Designing a minibinder against a Streptomyces TetR-like protein

The target is a TetR-like C-terminal domain-containing protein from Streptomyces.

Target sequence: MPVDRQGNWLTTTDDIAGRILAWATALRDWSLANPQGFRLIYGDPVPGYQSPEGGPAPEAAKRACLGLTGLAAAAWPYAKTTQGGDHAWEDFAPELVDTVRRDNPDMPPAGLALALCLWGHMHGLVALEVYGHLGPQSLRPDELYHAEIRDLIRSLRLPASSDDSTLST

Starting binder, 73 residues: SYNKRQILMQILEEPIDLLQGQIQDKEGQIAKIDAAGDEAKAELREALKTRKEEAIKYRDLFKRQYDELEAQQ

Predicted starting complex, target first:
Amino acid sequence: MPVDRQGNWLTTTDDIAGRILAWATALRDWSLANPQGFRLIYGDPVPGYQSPEGGPAPEAAKRACLGLTGLAAAAWPYAKTTQGGDHAWEDFAPELVDTVRRDNPDMPPAGLALALCLWGHMHGLVALEVYGHLGPQSLRPDELYHAEIRDLIRSLRLPASSDDSTLST
Amino acid sequence: SYNKRQILMQILEEPIDLLQGQIQDKEGQIAKIDAAGDEAKAELREALKTRKEEAIKYRDLFKRQYDELEAQQ
């Protein structure tokens, strides 16, 4: 968990949009630079093998998306006006719930749903690129990705940067 | 403001964790096949070994990248 010297969360409320965009950009850049690693992590099973239930690999998979939970928690006070769904903590894996609630005690279950949905938007487009399904459809996949991420961020109703707003008021 | 180095380190945490879990699962399954002496699973054992070695390669690569970013702080 990224914290400052006082234990405070490193994300600031006045640049949440910038941090989400930076995260999404870094995720795509890393994935495209490491396509074999990406496929090993998220795809291509060993024929005839199923990971043991409750083993290390399924448990690590339940923790996927934790990098976005802090950003979703920071966005939640603003995003809650437009984010719906009748979510409950019982809808999610218990280990994930314990970690998320410890790290983000004020976030409701809908905040975790938001984190998973943000991850889904990013991962879905990136996976289409890595597996070669997007390239035949889009000649500018980087522009498509960033346009979608900007629209997604806009939907969160985040506040404007405080650097400019202090002079306006 | 945000710290691009910290974002990249956070991006790497998930791949490292997932690959570590995969390595441990495959080590356990190979050990079970070896202890049982199950020759019918020889092809599965070799596929698991190959995939484990690839996972170790990428886990170690991403750990090095993580450590390099951490050292720059």

All structures and outcomes here come from computation, not experiment.

The starting design lays two helices against the target. In helix 1, binder Ile7, Ile11, Leu12 and Pro15 cover a hydrophobic patch around target Trp23 and Trp30, while binder Leu18 sits against target Ile41, Tyr42, Ala60 and Ala61. Binder Asp17 forms a salt bridge with target Arg63, and binder Gly21 makes a backbone-to-backbone hydrogen bond with target Ala57. Helix 2 runs from the target's Asp44–Tyr49 loop past its Leu40 to its Asn34 and Trp30. Each round mutates the running best and is compared with it.

Round 1. What does L61R do in helix 2? Prediction: computed binding is essentially unchanged. Binder Leu61 only grazes target Asn34, and arginine forms a hydrogen bond with it. A bond at the interface's edge may gain little over bonding to water. The starting design remains the running best.

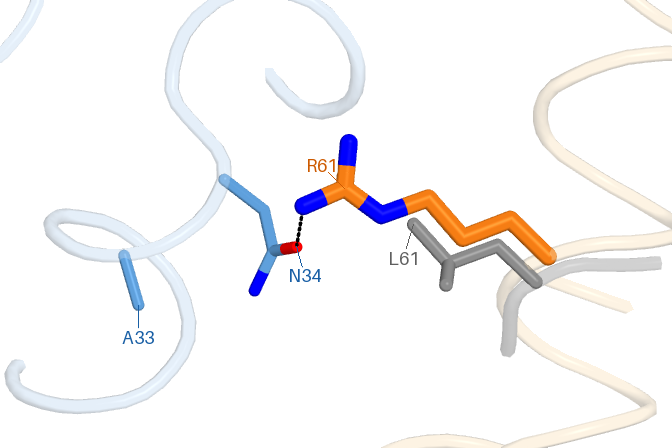
L61R near target Ala33 and Asn34, with the old side chain gray, the new one orange and target residues blue. Throughout, dashed lines are the polar contacts of just the one model drawn; the text follows the consensus of the predictions, so the two can differ.

Round 2. What follows from L18F in helix 1? Prediction: computed binding goes down sharply. Binder Leu18 nestles among target Ile41, Tyr42, Ala60 and Ala61, but with phenylalanine no reliable bound arrangement emerges. Both side chains are hydrophobic, so the rigid ring is probably the wrong size or shape. Leucine stays.

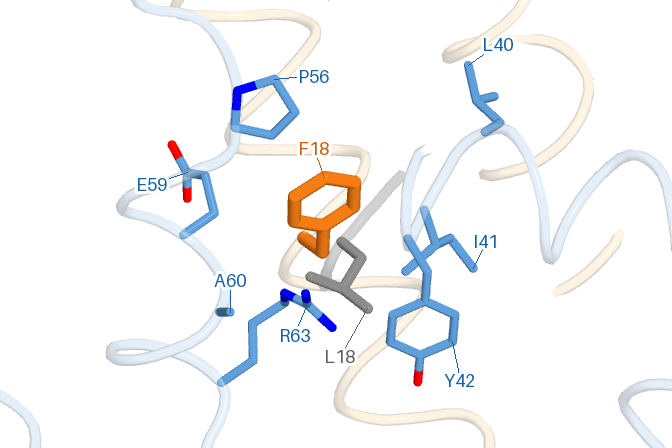
L18F with target Ile41, Tyr42 and Ala60 among its surroundings.

Round 3. How do D17E, K26R and F62Y fare together? Prediction: they are expected to give a stronger binder. Binder Glu17 keeps the salt bridge to target Arg63, and binder Arg26 only brushes the target loop, as lysine did. Binder Tyr62 retains phenylalanine's packing on target Trp30 and Asn34, adds Gly37, and hydrogen-bonds to Asn34, plausibly through its new hydroxyl. Elsewhere, binder Asp25 gains target Tyr49, while binder Arg51 leaves target Leu40. No single mutation can be credited, and all three enter the running best.

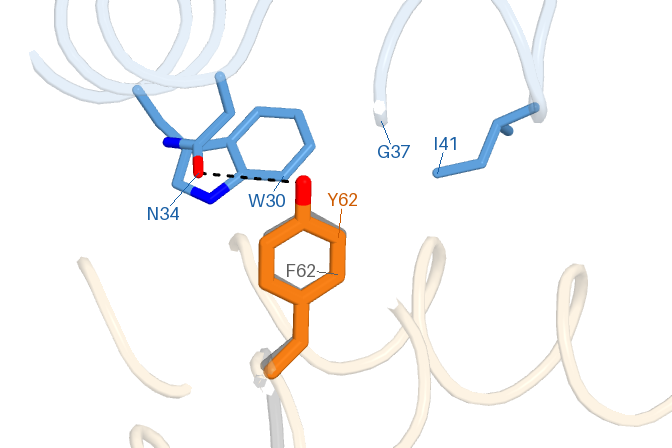
F62Y beside target Trp30, Asn34, Gly37 and Ile41.

Round 4. What about N3T, L19M, Q22V and R51V? Prediction: the effect is strongly negative, and the binder's placement becomes uncertain. In the running best, binder Asn3 has no steady contact and Leu19 rests on target Ile41. Binder Gln22 hydrogen-bonds to the backbone of target Leu40, and binder Arg51 to that of target Asp44 and Pro45. Valine side chains cannot make these bonds, which may explain the loss. The set is dropped.

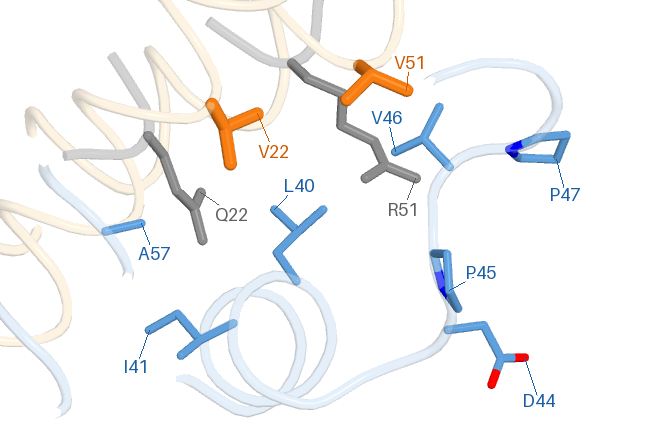
R51V and Q22V with target Leu40, Ile41, Asp44, Pro45 and Val46.

Round 5. What comes of P15Y, G21W, R51I and Y58Q? Prediction: they greatly weaken binding, leaving no dependable model of the complex. Tyrosine adds bulk where binder Pro15 meets target Trp30 and Ile41, and tryptophan may crowd binder Gly21's close approach to target Ala57. Isoleucine cannot supply binder Arg51's hydrogen bonds, and glutamine removes the binder ring lying on target Gln36, Gly37 and Leu40. Any could be responsible, and none is kept.

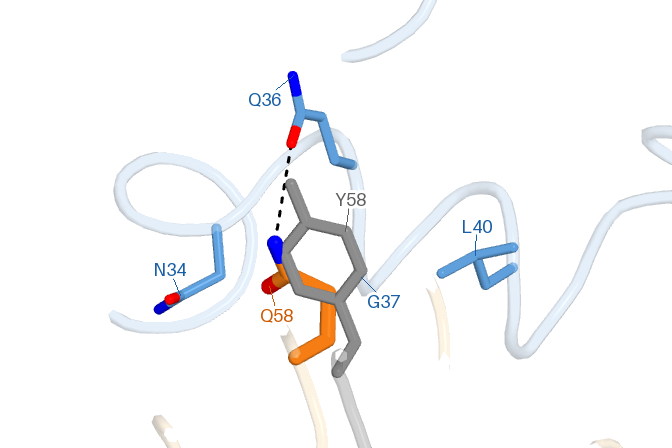
Y58Q near target Asn34, Gln36, Gly37 and Leu40.

Round 6. How does the binder respond to N3Q, E14F, L18W and D25L? Prediction: the variant is far inferior by the score, with no settled position on the target. Tryptophan at binder position 18 probably repeats phenylalanine's poor fit. Leucine also forfeits binder Asp25's hydrogen bonds to target Tyr49 and Ser51. The roles of binder Phe14, replacing a glutamate beside target Ala64, and of binder Gln3 are unclear. The running best stands.

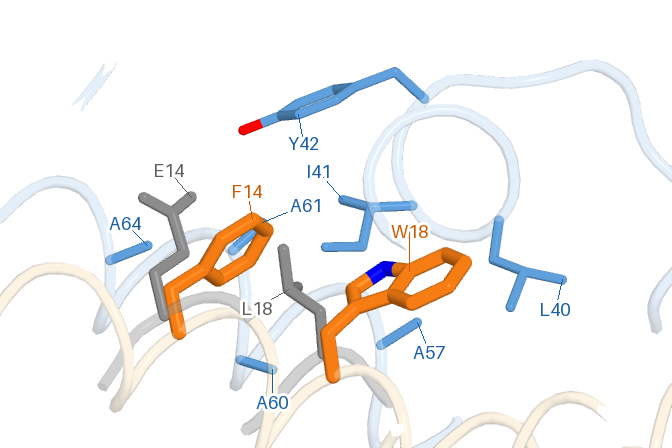
L18W and E14F with target Ile41, Tyr42, Ala60, Ala61 and Ala64.

Round 7. What does A55K do in helix 2? Prediction: computed binding goes up. Binder Ala55 scarcely reaches target Leu40, whereas lysine packs against it and hydrogen-bonds to its backbone. A long carbon chain ending in an amine can serve both purposes. This apparently outweighs the loss of binder Gln22's bond to that backbone, binder Tyr62's bond to target Asn34 and binder Leu44's packing on target Tyr49. Lys55 joins the running best.

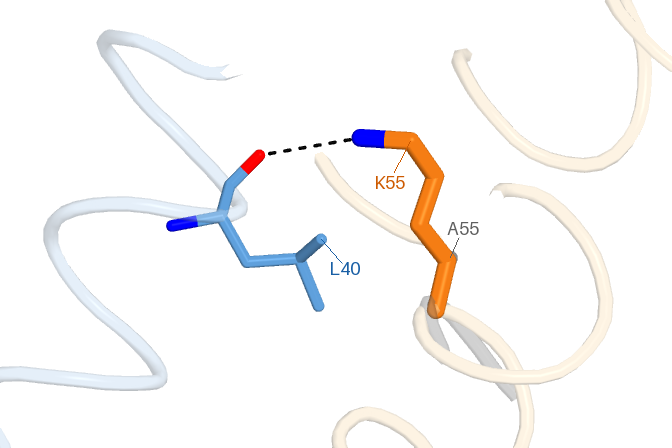
A55K beside target Leu40.

Round 8. What happens with E13D, Y58R and Y66K? Prediction: a much weaker binder is expected, and it cannot be placed reliably. Binder Glu13 and Tyr66 have no steady target contacts, but Tyr58 covers target Gln36, Gly37 and Leu40 and hydrogen-bonds to Gln36. Losing that flat ring is the likeliest cause, although effects on the binder's own fold are possible. All three are discarded.

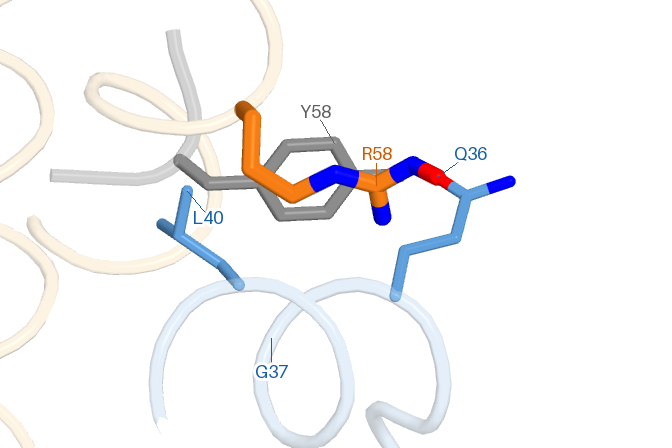
Y58R with target Gln36, Gly37 and Leu40.

Round 9. Where do E14N, L19Q and G21W lead? Prediction: computed binding drops steeply, and no trustworthy complex forms. Asparagine shortens binder Glu14, which hydrogen-bonds to target Tyr42, and glutamine makes binder position 19 polar beside hydrophobic target Ile41. Tryptophan again replaces binder Gly21, so crowding at target Ala57 is a suspect, though never isolated. Nothing carries forward.

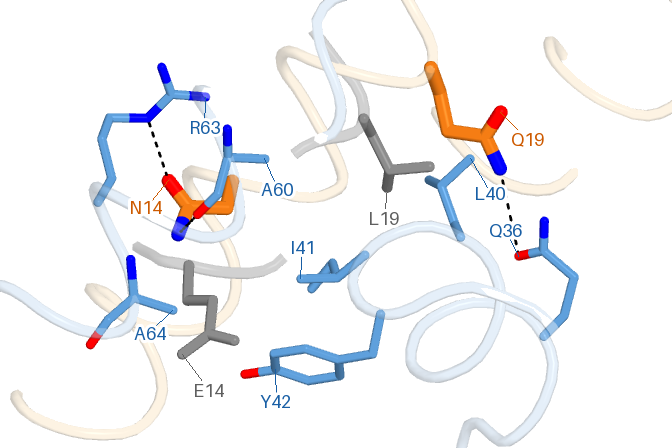
E14N and L19Q with target Leu40, Ile41, Tyr42 and Ala64.

Round 10. What is the effect of D25A in helix 1? Prediction: it is negative. Binder Asp25 hydrogen-bonds to target Ser51 and packs on Ser51 and Ala57, while alanine holds no steady contact. Binder Gly21's backbone bond to target Ala57 also disappears, and a new salt bridge from binder Arg26 to target Asp44 does not compensate. The aspartate seems to anchor this stretch of helix, and it stays.

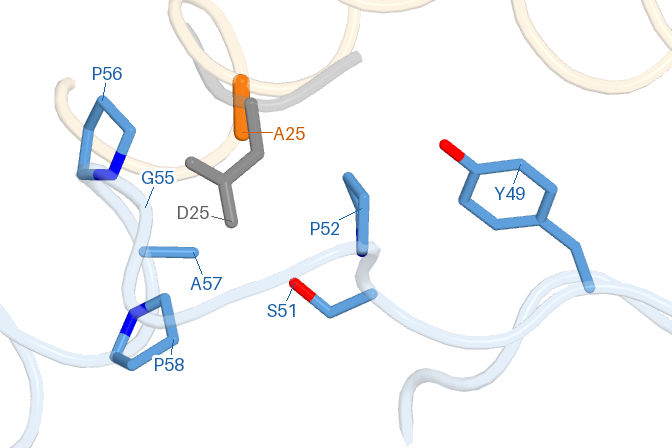
D25A near target Tyr49, Ser51, Pro56 and Ala57.

Round 11. How do E17F, L18V, R26H and Y62H perform? Prediction: they weaken binding severely, and the model offers no dependable placement. Phenylalanine cannot keep binder Glu17's salt bridge to target Arg63, and valine may underfill binder Leu18's site. The histidines shrink binder side chains resting on target Tyr49 (position 26) and on target Trp30 and Asn34 (position 62). Their shares cannot be separated, and the set is dropped.

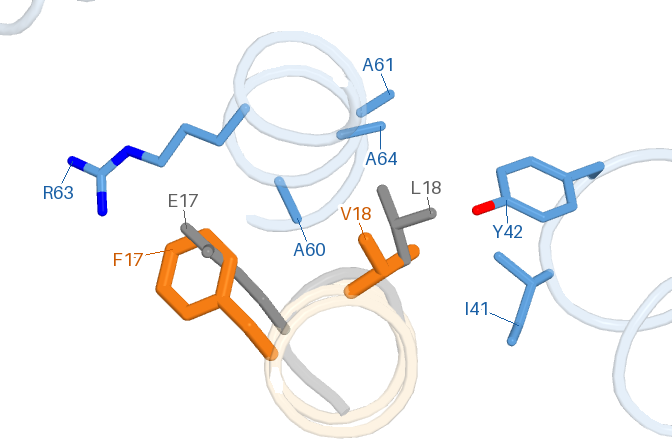
L18V and E17F with target Ile41, Tyr42, Ala60, Ala61 and Arg63.

Round 12. What results from E13D, E14D and Q22A? Prediction: the effect is large and negative, with the bound arrangement unresolved. Binder Glu13 has no steady contact, but shortening Glu14 may put target Tyr42 out of reach. Alanine removes binder Gln22's hydrogen bond, now to the backbone of target Ile41. Aspartate also favors helices less than glutamate does, so helix 1 may suffer. The running best is unchanged.

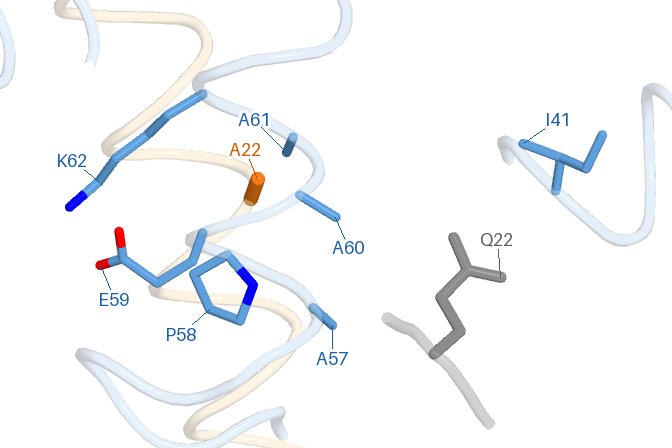
Q22A, laid onto the earlier design's pose, near target Ile41, Ala57 and Ala60.

Round 13. What do I7F, L18R, L19M and E54D bring? Prediction: computed binding goes far down, and no convincing complex remains. Arginine puts a charge into binder Leu18's largely hydrophobic site, a likely cause. The other mutations alter the binder's packing on target Ala22 and Trp23 (position 7), Ile41 (position 19) and Leu40 (position 54), with unknown individual effects. None is retained.

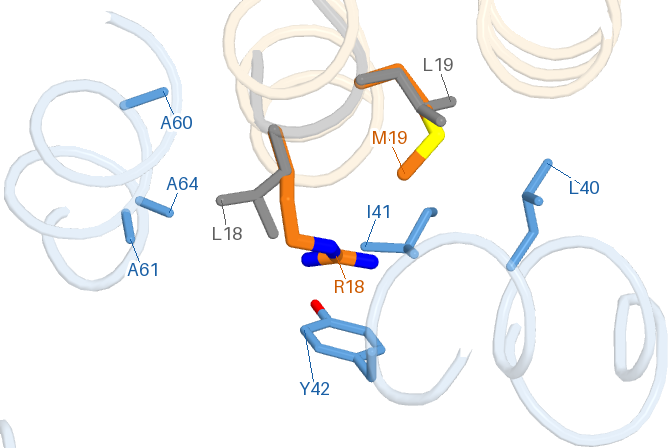
L18R and L19M, laid onto the earlier design's pose, with target Leu40, Ile41, Tyr42 and Ala60.

Round 14. How do Q6R, E14I, P15M and E17D fare? Prediction: together they strengthen binding. Binder Ile14 gives up glutamate's hydrogen bond to target Tyr42 but keeps Ala64 and adds Trp23. Binder Met15 extends proline's packing on target Trp30 and Ile41 to Tyr42, and binder Leu8 now meets target Trp30. Binder Asp17 preserves the salt bridge, while Arg6 loses glutamine's contact with target Val3. Fuller hydrophobic coverage, and perhaps a more regular helix without proline, may explain the gain. All four enter the running best.

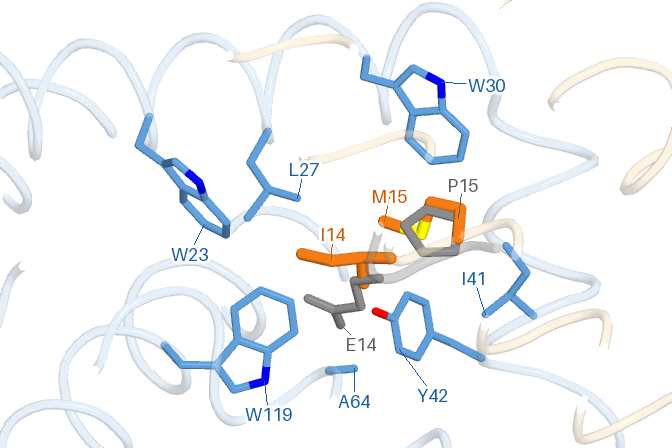
P15M and E14I with target Trp23, Trp30, Ile41, Tyr42 and Ala64.

Round 15. What happens with I14E, M15S and L44A? Prediction: the variant is expected to be a weaker binder. Binder Glu14 loses target Trp23, binder Ser15 loses target Ile41 and Tyr42, and binder Gly21's backbone bond vanishes. New contacts, including binder Ala44 and Ile33 on target Tyr49, do not make up the difference. This supports hydrophobic side chains at binder positions 14 and 15 without separating their effects. The set is discarded.

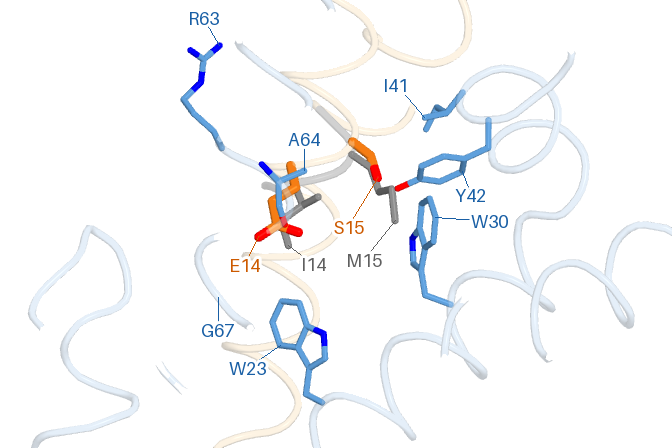
M15S and I14E with target Trp23, Trp30, Ile41, Tyr42 and Ala64.

The best design overall comes from round 14 and differs from the start by Q6R, E14I, P15M, K26R, A55K and F62Y. It is predicted to bind far more strongly than the start, with a confidently modelled interface.

Final sequence: SYNKRRILMQILEIMIDLLQGQIQDREGQIAKIDAAGDEAKAELREALKTRKEEKIKYRDLYKRQYDELEAQQ

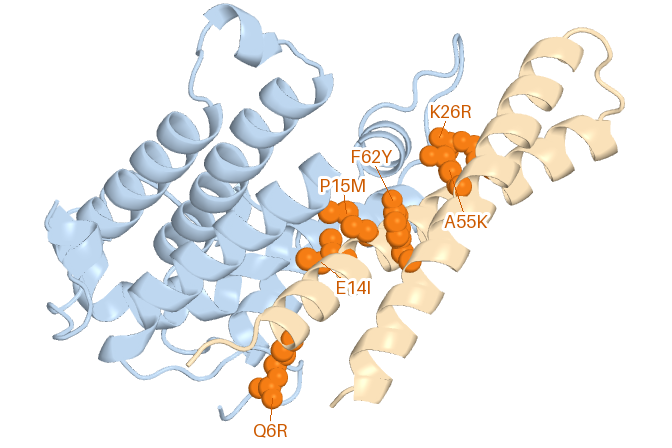
The final complex, with the target pale blue, the binder pale orange and side chains that differ from the start as orange spheres.

The predictions favor a hydrophobic face on helix 1, with binder Ile7, Leu8, Ile11, Leu12, Ile14, Met15, Leu18 and Leu19 covering the surface around target Trp23, Trp30, Ile41 and Tyr42. Polar anchors flank it: an acid at binder position 17 for target Arg63, binder Gln22 for the backbone of target Ile41, and binder Asp25 for target Tyr49 and Ser51. On helix 2, they favor long basic side chains at 51 and 55, both ending up in salt bridges with target Asp44, and aromatic rings at 58 and 62 over the target's Trp30–Leu40 stretch.

Single mutations give the clearest advice: use lysine at binder position 55, and avoid phenylalanine at 18 and alanine at 25. More tentatively, since the evidence comes from combined mutations, the predictions argue against other replacements for binder Leu18, bulk at 21, polar residues at both 14 and 15, and removing Gln22, Arg51 or Tyr58.